# Reading an antibody interface on a thiol-disulfide oxidoreductase

An arginine sets the tone of this site. It sits on a helix of the target, a thiol-disulfide oxidoreductase from Actinomycetota (the sequence shown may be one domain of it). Its long side chain carries a positive charge at the tip, so it can pair with an acid, yet its flat end and greasy stem also suit aromatic and aliphatic neighbours. Which partner serves it best, and what does the surface around it ask for?

The binder is an antibody fragment with a heavy and a light chain. Every structure and effect below comes from a prediction model, not from an experiment, and real binding may differ.

Target sequence: MSRAAQSALLYDEACGFCRWSLDKILAWDRGKRVRPVAIQSGEGSRLLAPIAPDARLDSWHLVRDDGRLFSAGAAAEPLARLLPGGRPLAALFAAFPGVTERAYGLVARHRFLLARLLRVDANCQVRPRA

Starting antibody, heavy then light chain: VH: QVQLVQSGAEVKKPGSSVKVSCKASGGSFSNHTISWVRQAPGQGLEWMGGILPIFDDTNYAQKFQGRVTITADESTSTAYMELSSLRSEDTAVYYCARFKQTKTEPGAFGVWGQGTMVTVSS VL: QSVLTQPPSVSGAPGQRVTISCTGGNSNIGGGLPVHWYQQLPGAAPKLLIYGNNKRPSGVPDRFSGSQSGTSASLAITGLQADDEADYYCQSYHLLKMISFFGGGTQLTVL

Structure prediction before any mutation:
């Protein structure tokens, strides 16, 4: 089981909206191209050791299988490219990186409100894929 | 303000071992990856391996696997690199270096020790 | 057999601009792994010069700059000074494998 060969998506497990969004991404990821890793986990801490501590929880991080790190809105394109049918969406994110970053920031700033509107349970956890 | 200070130069015979120390001061130690990089005379930089002290988590370059042991002592903020079965080709300056913790671009060595010359000769 | 290839030497006159290339492949620089650059003055330890392709740490003058395109990265030095005579290394890092790898180095001579 070469988990290090999959792209890792690092998420904030204390954030209900982030867990809800991860569940939707993992349901979309039928090819299992993405492995979820909690930022707070031992593996998340080891992967993000080179990253400034105050930046680790600022956003999602995608660590692609070639070793490259993407954070916040910059992760949108490479993540979409991994998902079935996501290449047109990835092209859209690549064409408008500034808009993508602003949209990510807006969603991130309002994640508590979005969790309430979606009725996300605060104790909901995403289980790692076996 | 973090500084890495290494132990002094050593002269060794083939077949012996050397252990070089790297003491960190002026900042945290345990949460930062310490790597070892060597440079033979007139040659380039060669990464040997590293340790993340808080987890005692090591990783070694394939070339040195089996001959190198990297350890850390959190109580003294000191990392160690031990290279065994020394050969004349191991004559080099050995550096310790620490990652700069960046926002999004990992893996840059922001702080370097002064280097330790290890000479292997009969 | 560096994964990253640098010219062995470059030269320039004082005041001029020089560039030093660092060429990898599609699985590293071409895949977007960040490239970091180091200056090593004679008899000294390396010093971080550029990180993340194009970012300068505090204390590095803006006449040093970096860029990346395709499978190559470049270090540019403008206003060349005698004190710039040194060896220059590129380096990158694989986050999942936790492996660092250096280019072969480039000797800069200021004529």

Numbers run sequentially along each chain as shown. The arginine is Arg46 of the target. At the start, heavy Leu52, Phe55 and Asp57 and light Met98 all touch it. Beside it lies a mostly nonpolar loop, target Ala49 to Ala52, met by the third heavy loop. Further along, the target strand around Gly67 and Arg68 meets the light chain. Each mutant below is compared with the parent, the best design so far.

## Heavy aspartate 57 to threonine

Heavy Asp57, in the second heavy loop, rests against target Arg46 and forms a salt bridge with it. Threonine is smaller and uncharged. What happens when the charge goes?

Result: predicted binding is about the same, so the parent stays. Thr57 still touches Arg46, but the salt bridge is gone. Perhaps the remaining contact makes up for the lost charge pairing.

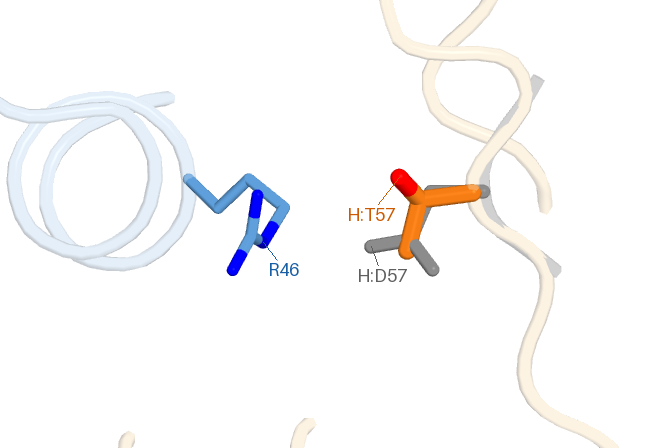
Heavy aspartate 57 to threonine, with the old side chain in gray, the new one in orange and target Arg46 in blue. Each close-up shows one of several predicted models, with close polar atoms joined by dashes; a bond that most other predictions lack is treated as absent in the text.

## Light leucine 95 to valine

Light Leu95, in the third light loop, lies against target Pro50, Val63 and Leu69, and its backbone hydrogen-bonds with the backbone of Gly67. Valine is also nonpolar, but shorter and branched nearer the backbone. Does the trimmed side chain help or hurt?

Result: the mutant is a better predicted binder and becomes the parent. Val95 touches Val63 and Gly67 and keeps the backbone bond. Heavy Gln101 loses contacts with Ala49 and Pro50, while light Tyr93 gains one with Pro50. A smaller nonpolar side chain may simply fit better beside the strand.

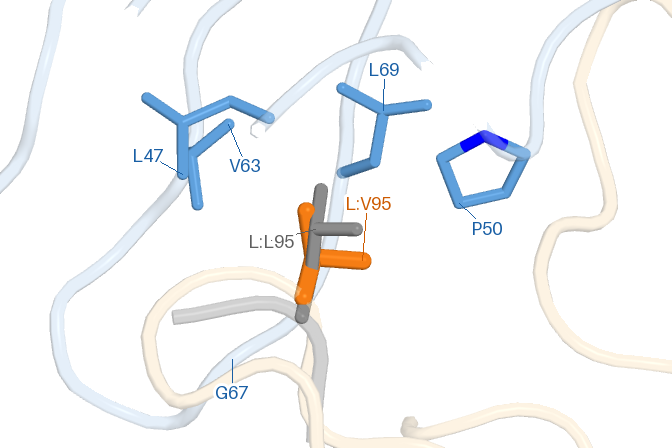
Light leucine 95 to valine, beside target Leu47, Pro50, Val63, Gly67 and Leu69.

## Heavy leucine 52 to phenylalanine, heavy phenylalanine 55 to leucine, light leucine 96 to isoleucine

In this parent, heavy Leu52 touches target Arg46 and Ala49, heavy Phe55 touches Gly42 and Ser45, and light Leu96 touches Ala5 and Val63. The mutant moves the aromatic ring from 55 to 52 and reshapes 96. Is a ring worth more at one position than the other?

Result: predicted binding is weaker, and the parent stays. Phe52 reaches Ser45, Arg46 and Ala49, Leu55 reaches Gly42 and Arg46, and Ile96 adds Ala4. Elsewhere, light Tyr93 loses Pro50 and light Met98 loses Leu47. Those losses may matter, but the three replacements cannot be told apart.

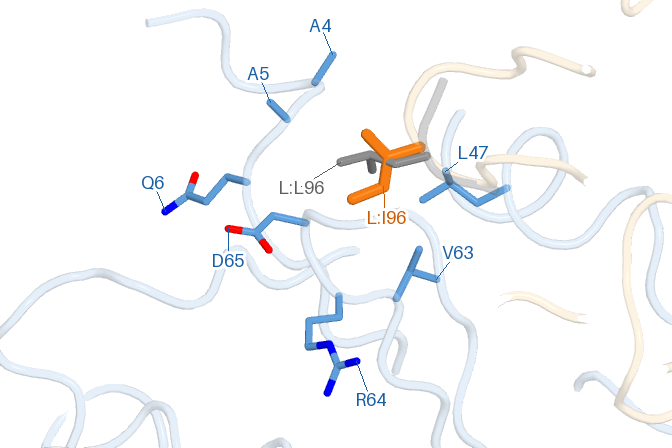
Light leucine 96 to isoleucine, near target Ala4, Ala5, Gln6, Leu47, Val63, Arg64 and Asp65.

## Heavy leucine 52 to phenylalanine, heavy aspartate 57 to threonine, light glycine 32 to histidine

Heavy Leu52 touches target Arg46 and Ala49, and heavy Asp57 again holds its salt bridge with Arg46. Light Gly32, in the first light loop, offers only its backbone, which hydrogen-bonds to Arg68. What does this new grouping do?

Result: the modelled interaction gets stronger, and all three replacements carry forward. Phe52 rests on Ala49, Thr57 still touches Arg46, and His32 keeps the backbone bond to Arg68. Light Pro34 now meets Arg68 and heavy Pro106 meets Ile51, though light Gly31 loses a bond to Arg64. The added nonpolar contacts may help; no single replacement can claim the gain.

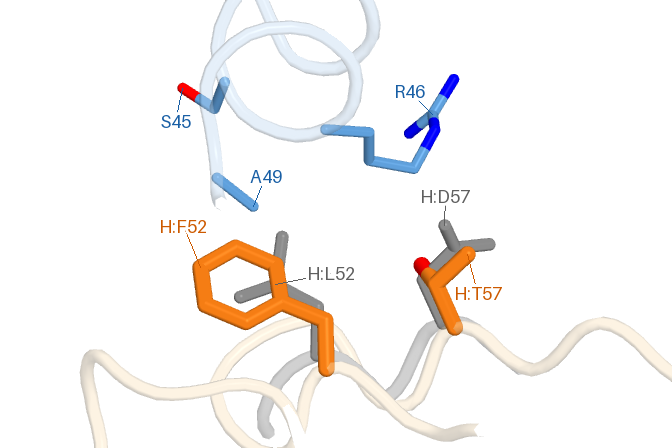
Heavy leucine 52 to phenylalanine and heavy aspartate 57 to threonine, by target Ser45, Arg46 and Ala49.

## Light methionine 98 to glutamine

Light Met98 rests against target Arg46. Glutamine is similar in length but polar. Does Arg46 prefer a greasy neighbour or one that can hydrogen-bond?

Result: neither, by the model. The mutant is level with the parent, which stays. Gln98 still touches Arg46 and adds a hydrogen bond to it. The new bond may be offset by the loss of a more nonpolar side chain.

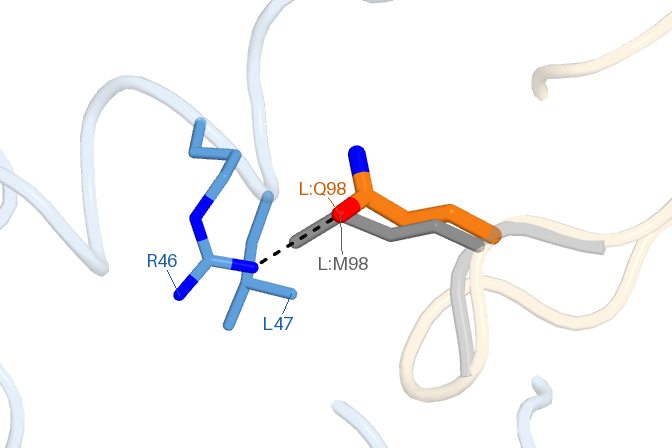
Light methionine 98 to glutamine, with target Arg46 and Leu47.

## Heavy threonine 104 to tyrosine

Heavy Thr104, in the third heavy loop, only grazes target Ile51. Tyrosine is much larger and could reach further. Is extra reach worth having here?

Result: predicted binding is essentially unchanged, and the parent stays. Tyr104 settles against target His61, Ser71 and Ala72, while light Met98 loses its contact with Arg46. The gain at one edge may be balanced by the loss at the other.

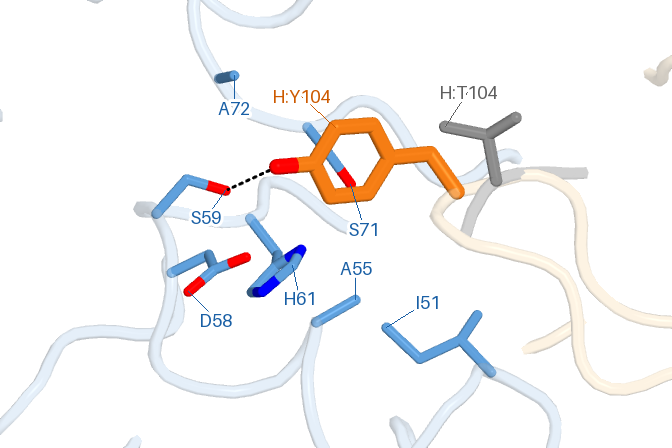
Heavy threonine 104 to tyrosine, around target Ile51, Ala55, Asp58, Ser59, His61, Ser71 and Ala72.

## Heavy asparagine 31 to methionine, heavy threonine 104 to isoleucine, light leucine 33 to glutamine

Heavy Asn31 skims target Ala49, Pro53 and Arg56, and heavy Thr104 skims Ile51. Light Leu33 has the firmer contact, against Gly67 and Arg68. Two polar side chains become nonpolar, and one nonpolar side chain becomes polar. How does the trade come out?

Result: the mutant is much less likely to bind, by the model, so the parent stays. Met31 and Ile104 still make only slight contact. Gln33 gives up Leu33's contacts for a side-chain hydrogen bond to the backbone of Asp66. Losing the nonpolar contact may be costly, but the trio does not isolate it.

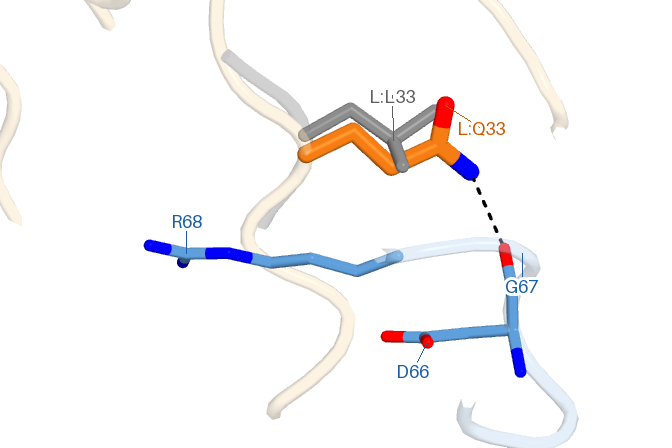
Light leucine 33 to glutamine, by target Asp66, Gly67 and Arg68.

## Heavy lysine 100 to arginine, heavy lysine 103 to glutamine, heavy glycine 107 to aspartate

All three positions lie in the third heavy loop. Lys100 and Gly107 make slight contact with target Pro50, and Lys103 rests against Ala55. One positive charge is kept, one is removed, and a negative one is added. Can the loop absorb this?

Result: predicted binding is far weaker, and the parent stays. The model does not settle on a reliable placement for the mutant, so there are no new contacts to read and no replacement to single out. A charged side chain in place of glycine may disturb the loop.

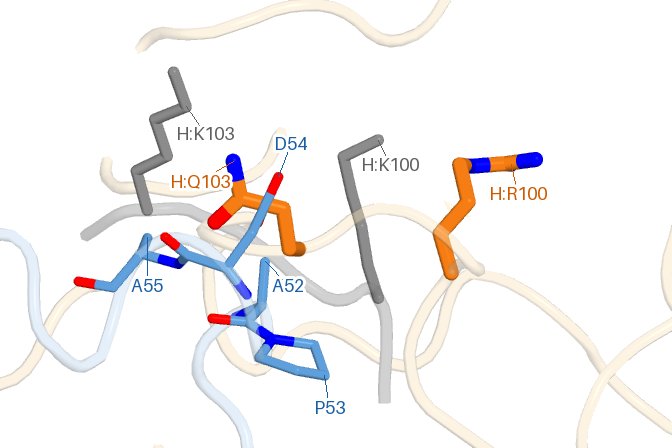
Heavy lysine 103 to glutamine and heavy lysine 100 to arginine, laid onto the earlier design's pose near target Ala52, Pro53, Asp54 and Ala55.

## Light tyrosine 93 to phenylalanine

Light Tyr93, in the third light loop, rests against target Pro50. Phenylalanine keeps the aromatic ring and drops only the hydroxyl. How much can one hydroxyl matter?

Result: a great deal, by the model. The mutant is a far poorer predicted binder, and the parent stays. Phe93 still touches Pro50, so the listed contacts do not explain the drop. The missing hydroxyl, the only chemical change, presumably does a job they do not show.

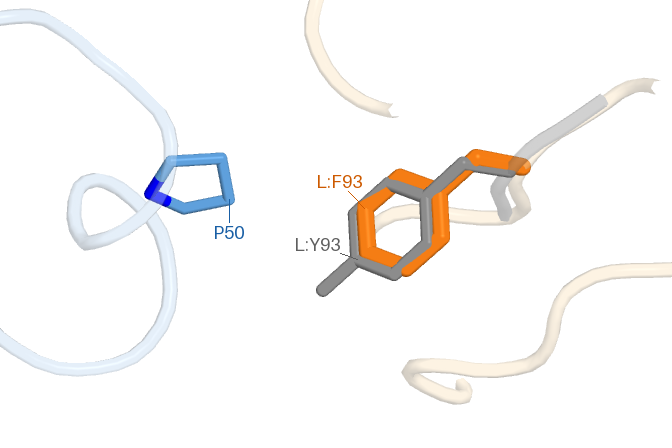
Light tyrosine 93 to phenylalanine, against target Pro50.

## Heavy proline 106 to lysine, light histidine 94 to lysine

Heavy Pro106 lies against target Pro50, Ile51 and Leu69. Light His94 touches Asp66 and Gly67, and its side chain hydrogen-bonds to the backbone of Asp66. Both become lysine, long and positively charged. Could a lysine find a partner in Asp66?

Result: the pair is predicted to weaken binding severely, so the parent stays. No trustworthy placement emerges, and the two effects cannot be separated. A charge where proline met a nonpolar surface is a plausible part of the trouble.

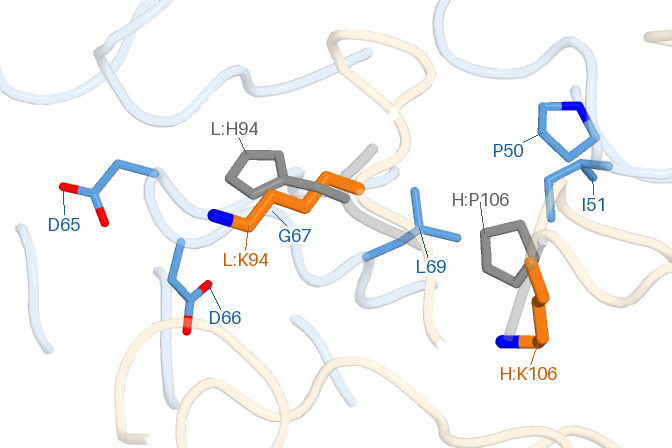
Heavy proline 106 to lysine and light histidine 94 to lysine, laid onto the earlier design's pose near target Pro50, Ile51, Asp65, Asp66, Gly67 and Leu69.

## Heavy glutamine 101 to tryptophan, heavy proline 106 to leucine

Heavy Gln101 touches target Ala52 and Pro53, and heavy Pro106 touches Pro50, Ile51 and Leu69. Both replacements are nonpolar or aromatic, on a largely nonpolar surface. Does more grease mean more grip?

Result: no, the modelled interaction gets far weaker, and the parent stays. Trp101 spans Pro50 to Pro53, and Leu106 keeps all of Pro106's contacts. However, heavy Thr102 loses its backbone hydrogen bond with Ala52. The bulk of tryptophan may be one cause, though the pair leaves this open.

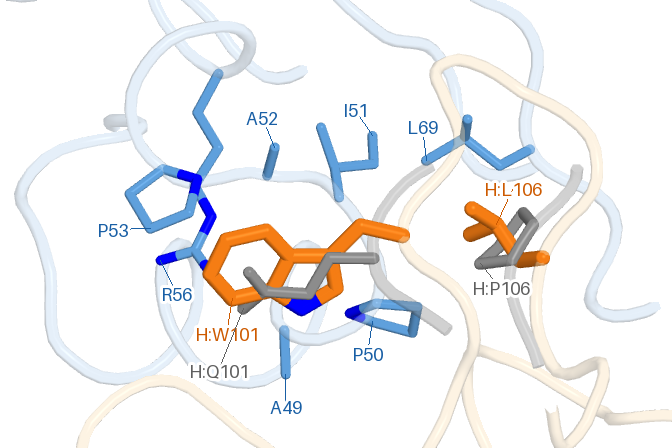
Heavy glutamine 101 to tryptophan and heavy proline 106 to leucine, among target Ala49, Pro50, Ile51, Ala52, Pro53, Arg56 and Leu69.

## Heavy phenylalanine 55 to aspartate, heavy lysine 100 to leucine

Heavy Phe55 rests against target Ser45 and Arg46, and heavy Lys100 only grazes Pro50. One replacement swaps a ring for an acid; the other swaps a charge for a nonpolar side chain. Is an acid useful here, given that Asp57 could be spared?

Result: predicted binding is stronger, and both replacements join the parent. Asp55 forms a salt bridge with Arg46, while Leu100 still makes only slight contact with Pro50. Heavy Gln101 regains Ala49 and Pro50, and light Tyr93 loses its firmer hold on Pro50. Opposite charges meeting at Arg46 is a likely contributor, but the pair shares the credit.

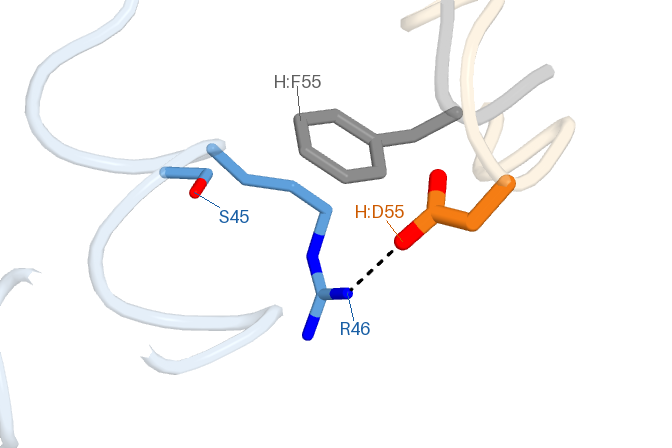
Heavy phenylalanine 55 to aspartate, facing target Ser45 and Arg46.

## Heavy glycine 107 to proline

Heavy Gly107 makes slight contact with target Pro50. Proline adds nonpolar surface but is far more rigid. Which property wins?

Result: the mutant is much less likely to bind, by the model, and the parent stays. Pro107 does rest against Pro50, but its neighbour Pro106 loses Pro50, Ile51 and Leu69. The stiffer residue may force the loop out of a shape that glycine allows.

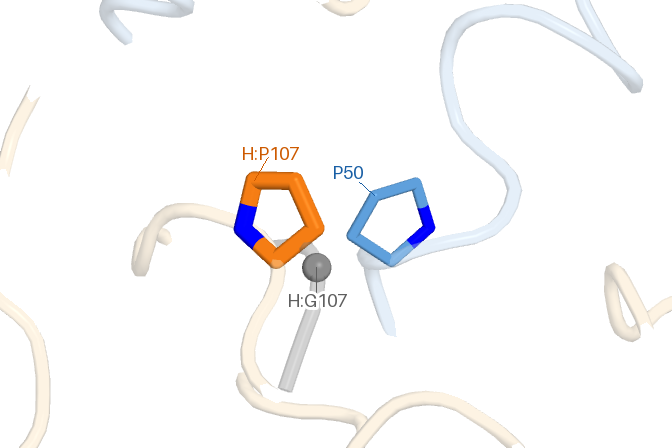
Heavy glycine 107 to proline, beside target Pro50.

## Heavy phenylalanine 99 to tyrosine

Heavy Phe99 rests against target Pro50. Tyrosine keeps the ring and adds a hydroxyl. Does the extra polar group change anything?

Result: almost nothing. Predicted binding holds steady, and the parent stays. Tyr99 still touches Pro50, light Tyr93 gains contact with it, and heavy Gln101 loses Ala52. The ring common to both residues is probably what counts.

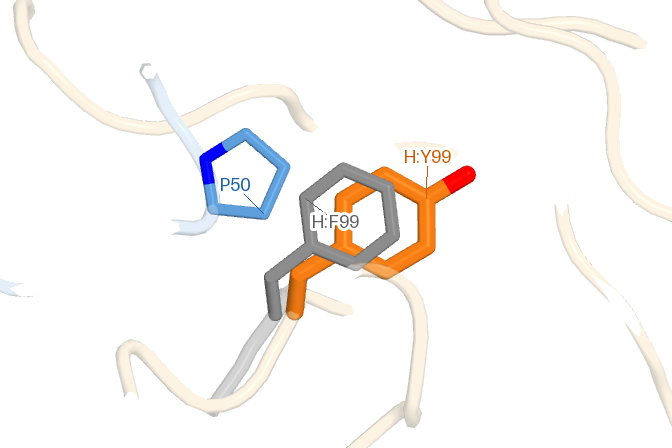
Heavy phenylalanine 99 to tyrosine, against target Pro50.

## Light tyrosine 93 to isoleucine

In the current parent, light Tyr93 only brushes target Pro50 and Gly67. Isoleucine is nonpolar and lacks both ring and hydroxyl. With so little contact at stake, does the residue matter?

Result: it does, as the replacement is predicted to weaken binding drastically, and the parent stays. Ile93 just grazes Gly67. Further away, heavy Asp55 loses its salt bridge with Arg46, light Val95 loses Leu69 and light Met98 loses Leu47. Tyrosine may help hold the surrounding arrangement, and both replacements tried here lack its hydroxyl.

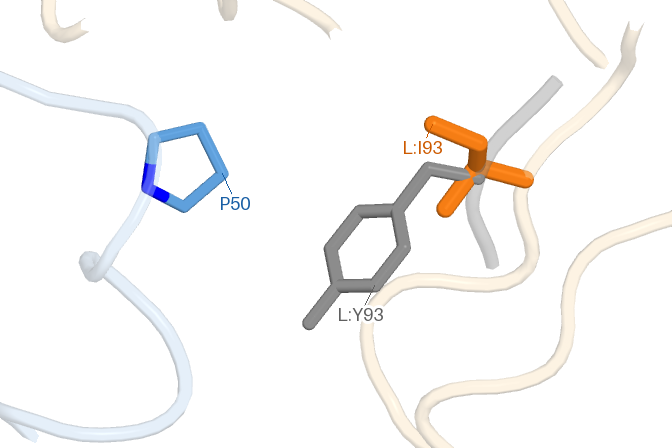
Light tyrosine 93 to isoleucine, near target Pro50.

## The best design

The best design overall is the parent that now stands. It carries heavy Phe52, Asp55, Thr57 and Leu100, and light His32 and Val95. Its predicted binding is far stronger than that of the starting antibody, and the model places its interface with confidence.

Final antibody, heavy then light chain: VH: QVQLVQSGAEVKKPGSSVKVSCKASGGSFSNHTISWVRQAPGQGLEWMGGIFPIDDTTNYAQKFQGRVTITADESTSTAYMELSSLRSEDTAVYYCARFLQTKTEPGAFGVWGQGTMVTVSS VL: QSVLTQPPSVSGAPGQRVTISCTGGNSNIGGHLPVHWYQQLPGAAPKLLIYGNNKRPSGVPDRFSGSQSGTSASLAITGLQADDEADYYCQSYHVLKMISFFGGGTQLTVL

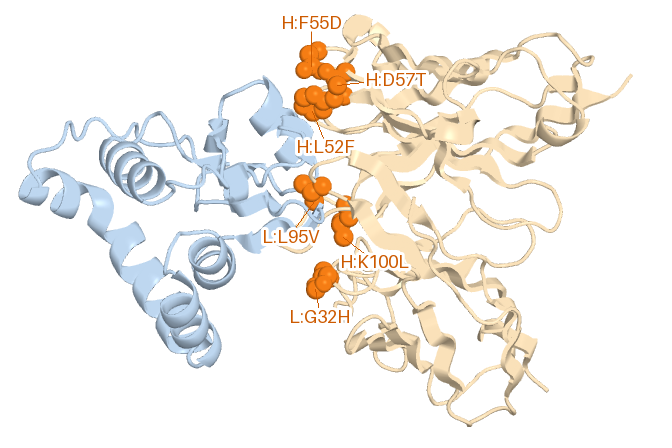
The whole final complex, with the target in pale blue, the binder in pale orange and the side chains that differ from the start as orange spheres.

## What this target wants from a binder

Around target Arg46, the predictions favor an acid at heavy 55 and an aromatic ring at heavy 52, though each was tried only in company, and the ring also appeared in a weaker mutant. Heavy 57 does not need its acid when tested alone, and light 98 accepts methionine or glutamine equally.

Against the nonpolar loop from Ala49 to Ala52, they favor an aromatic residue at heavy 99, with or without a hydroxyl. Proline at heavy 106 and glutamine at heavy 101 are best left alone, although their replacements came in groups. Heavy 107 favors glycine: proline alone is very costly there, and aspartate sat in a failing trio. Heavy 104 tolerates tyrosine without rewarding it.

Along the strand near Gly67, a compact valine at light 95 is the clearest single gain. Leucine at light 33 and histidine at light 94 look worth keeping, with less certainty. Light 93 should stay tyrosine, since both single replacements are heavily penalized.

What to avoid, then, is rigidity at heavy 107, loss of the hydroxyl at light 93, and the assumption that more contact always means stronger predicted binding.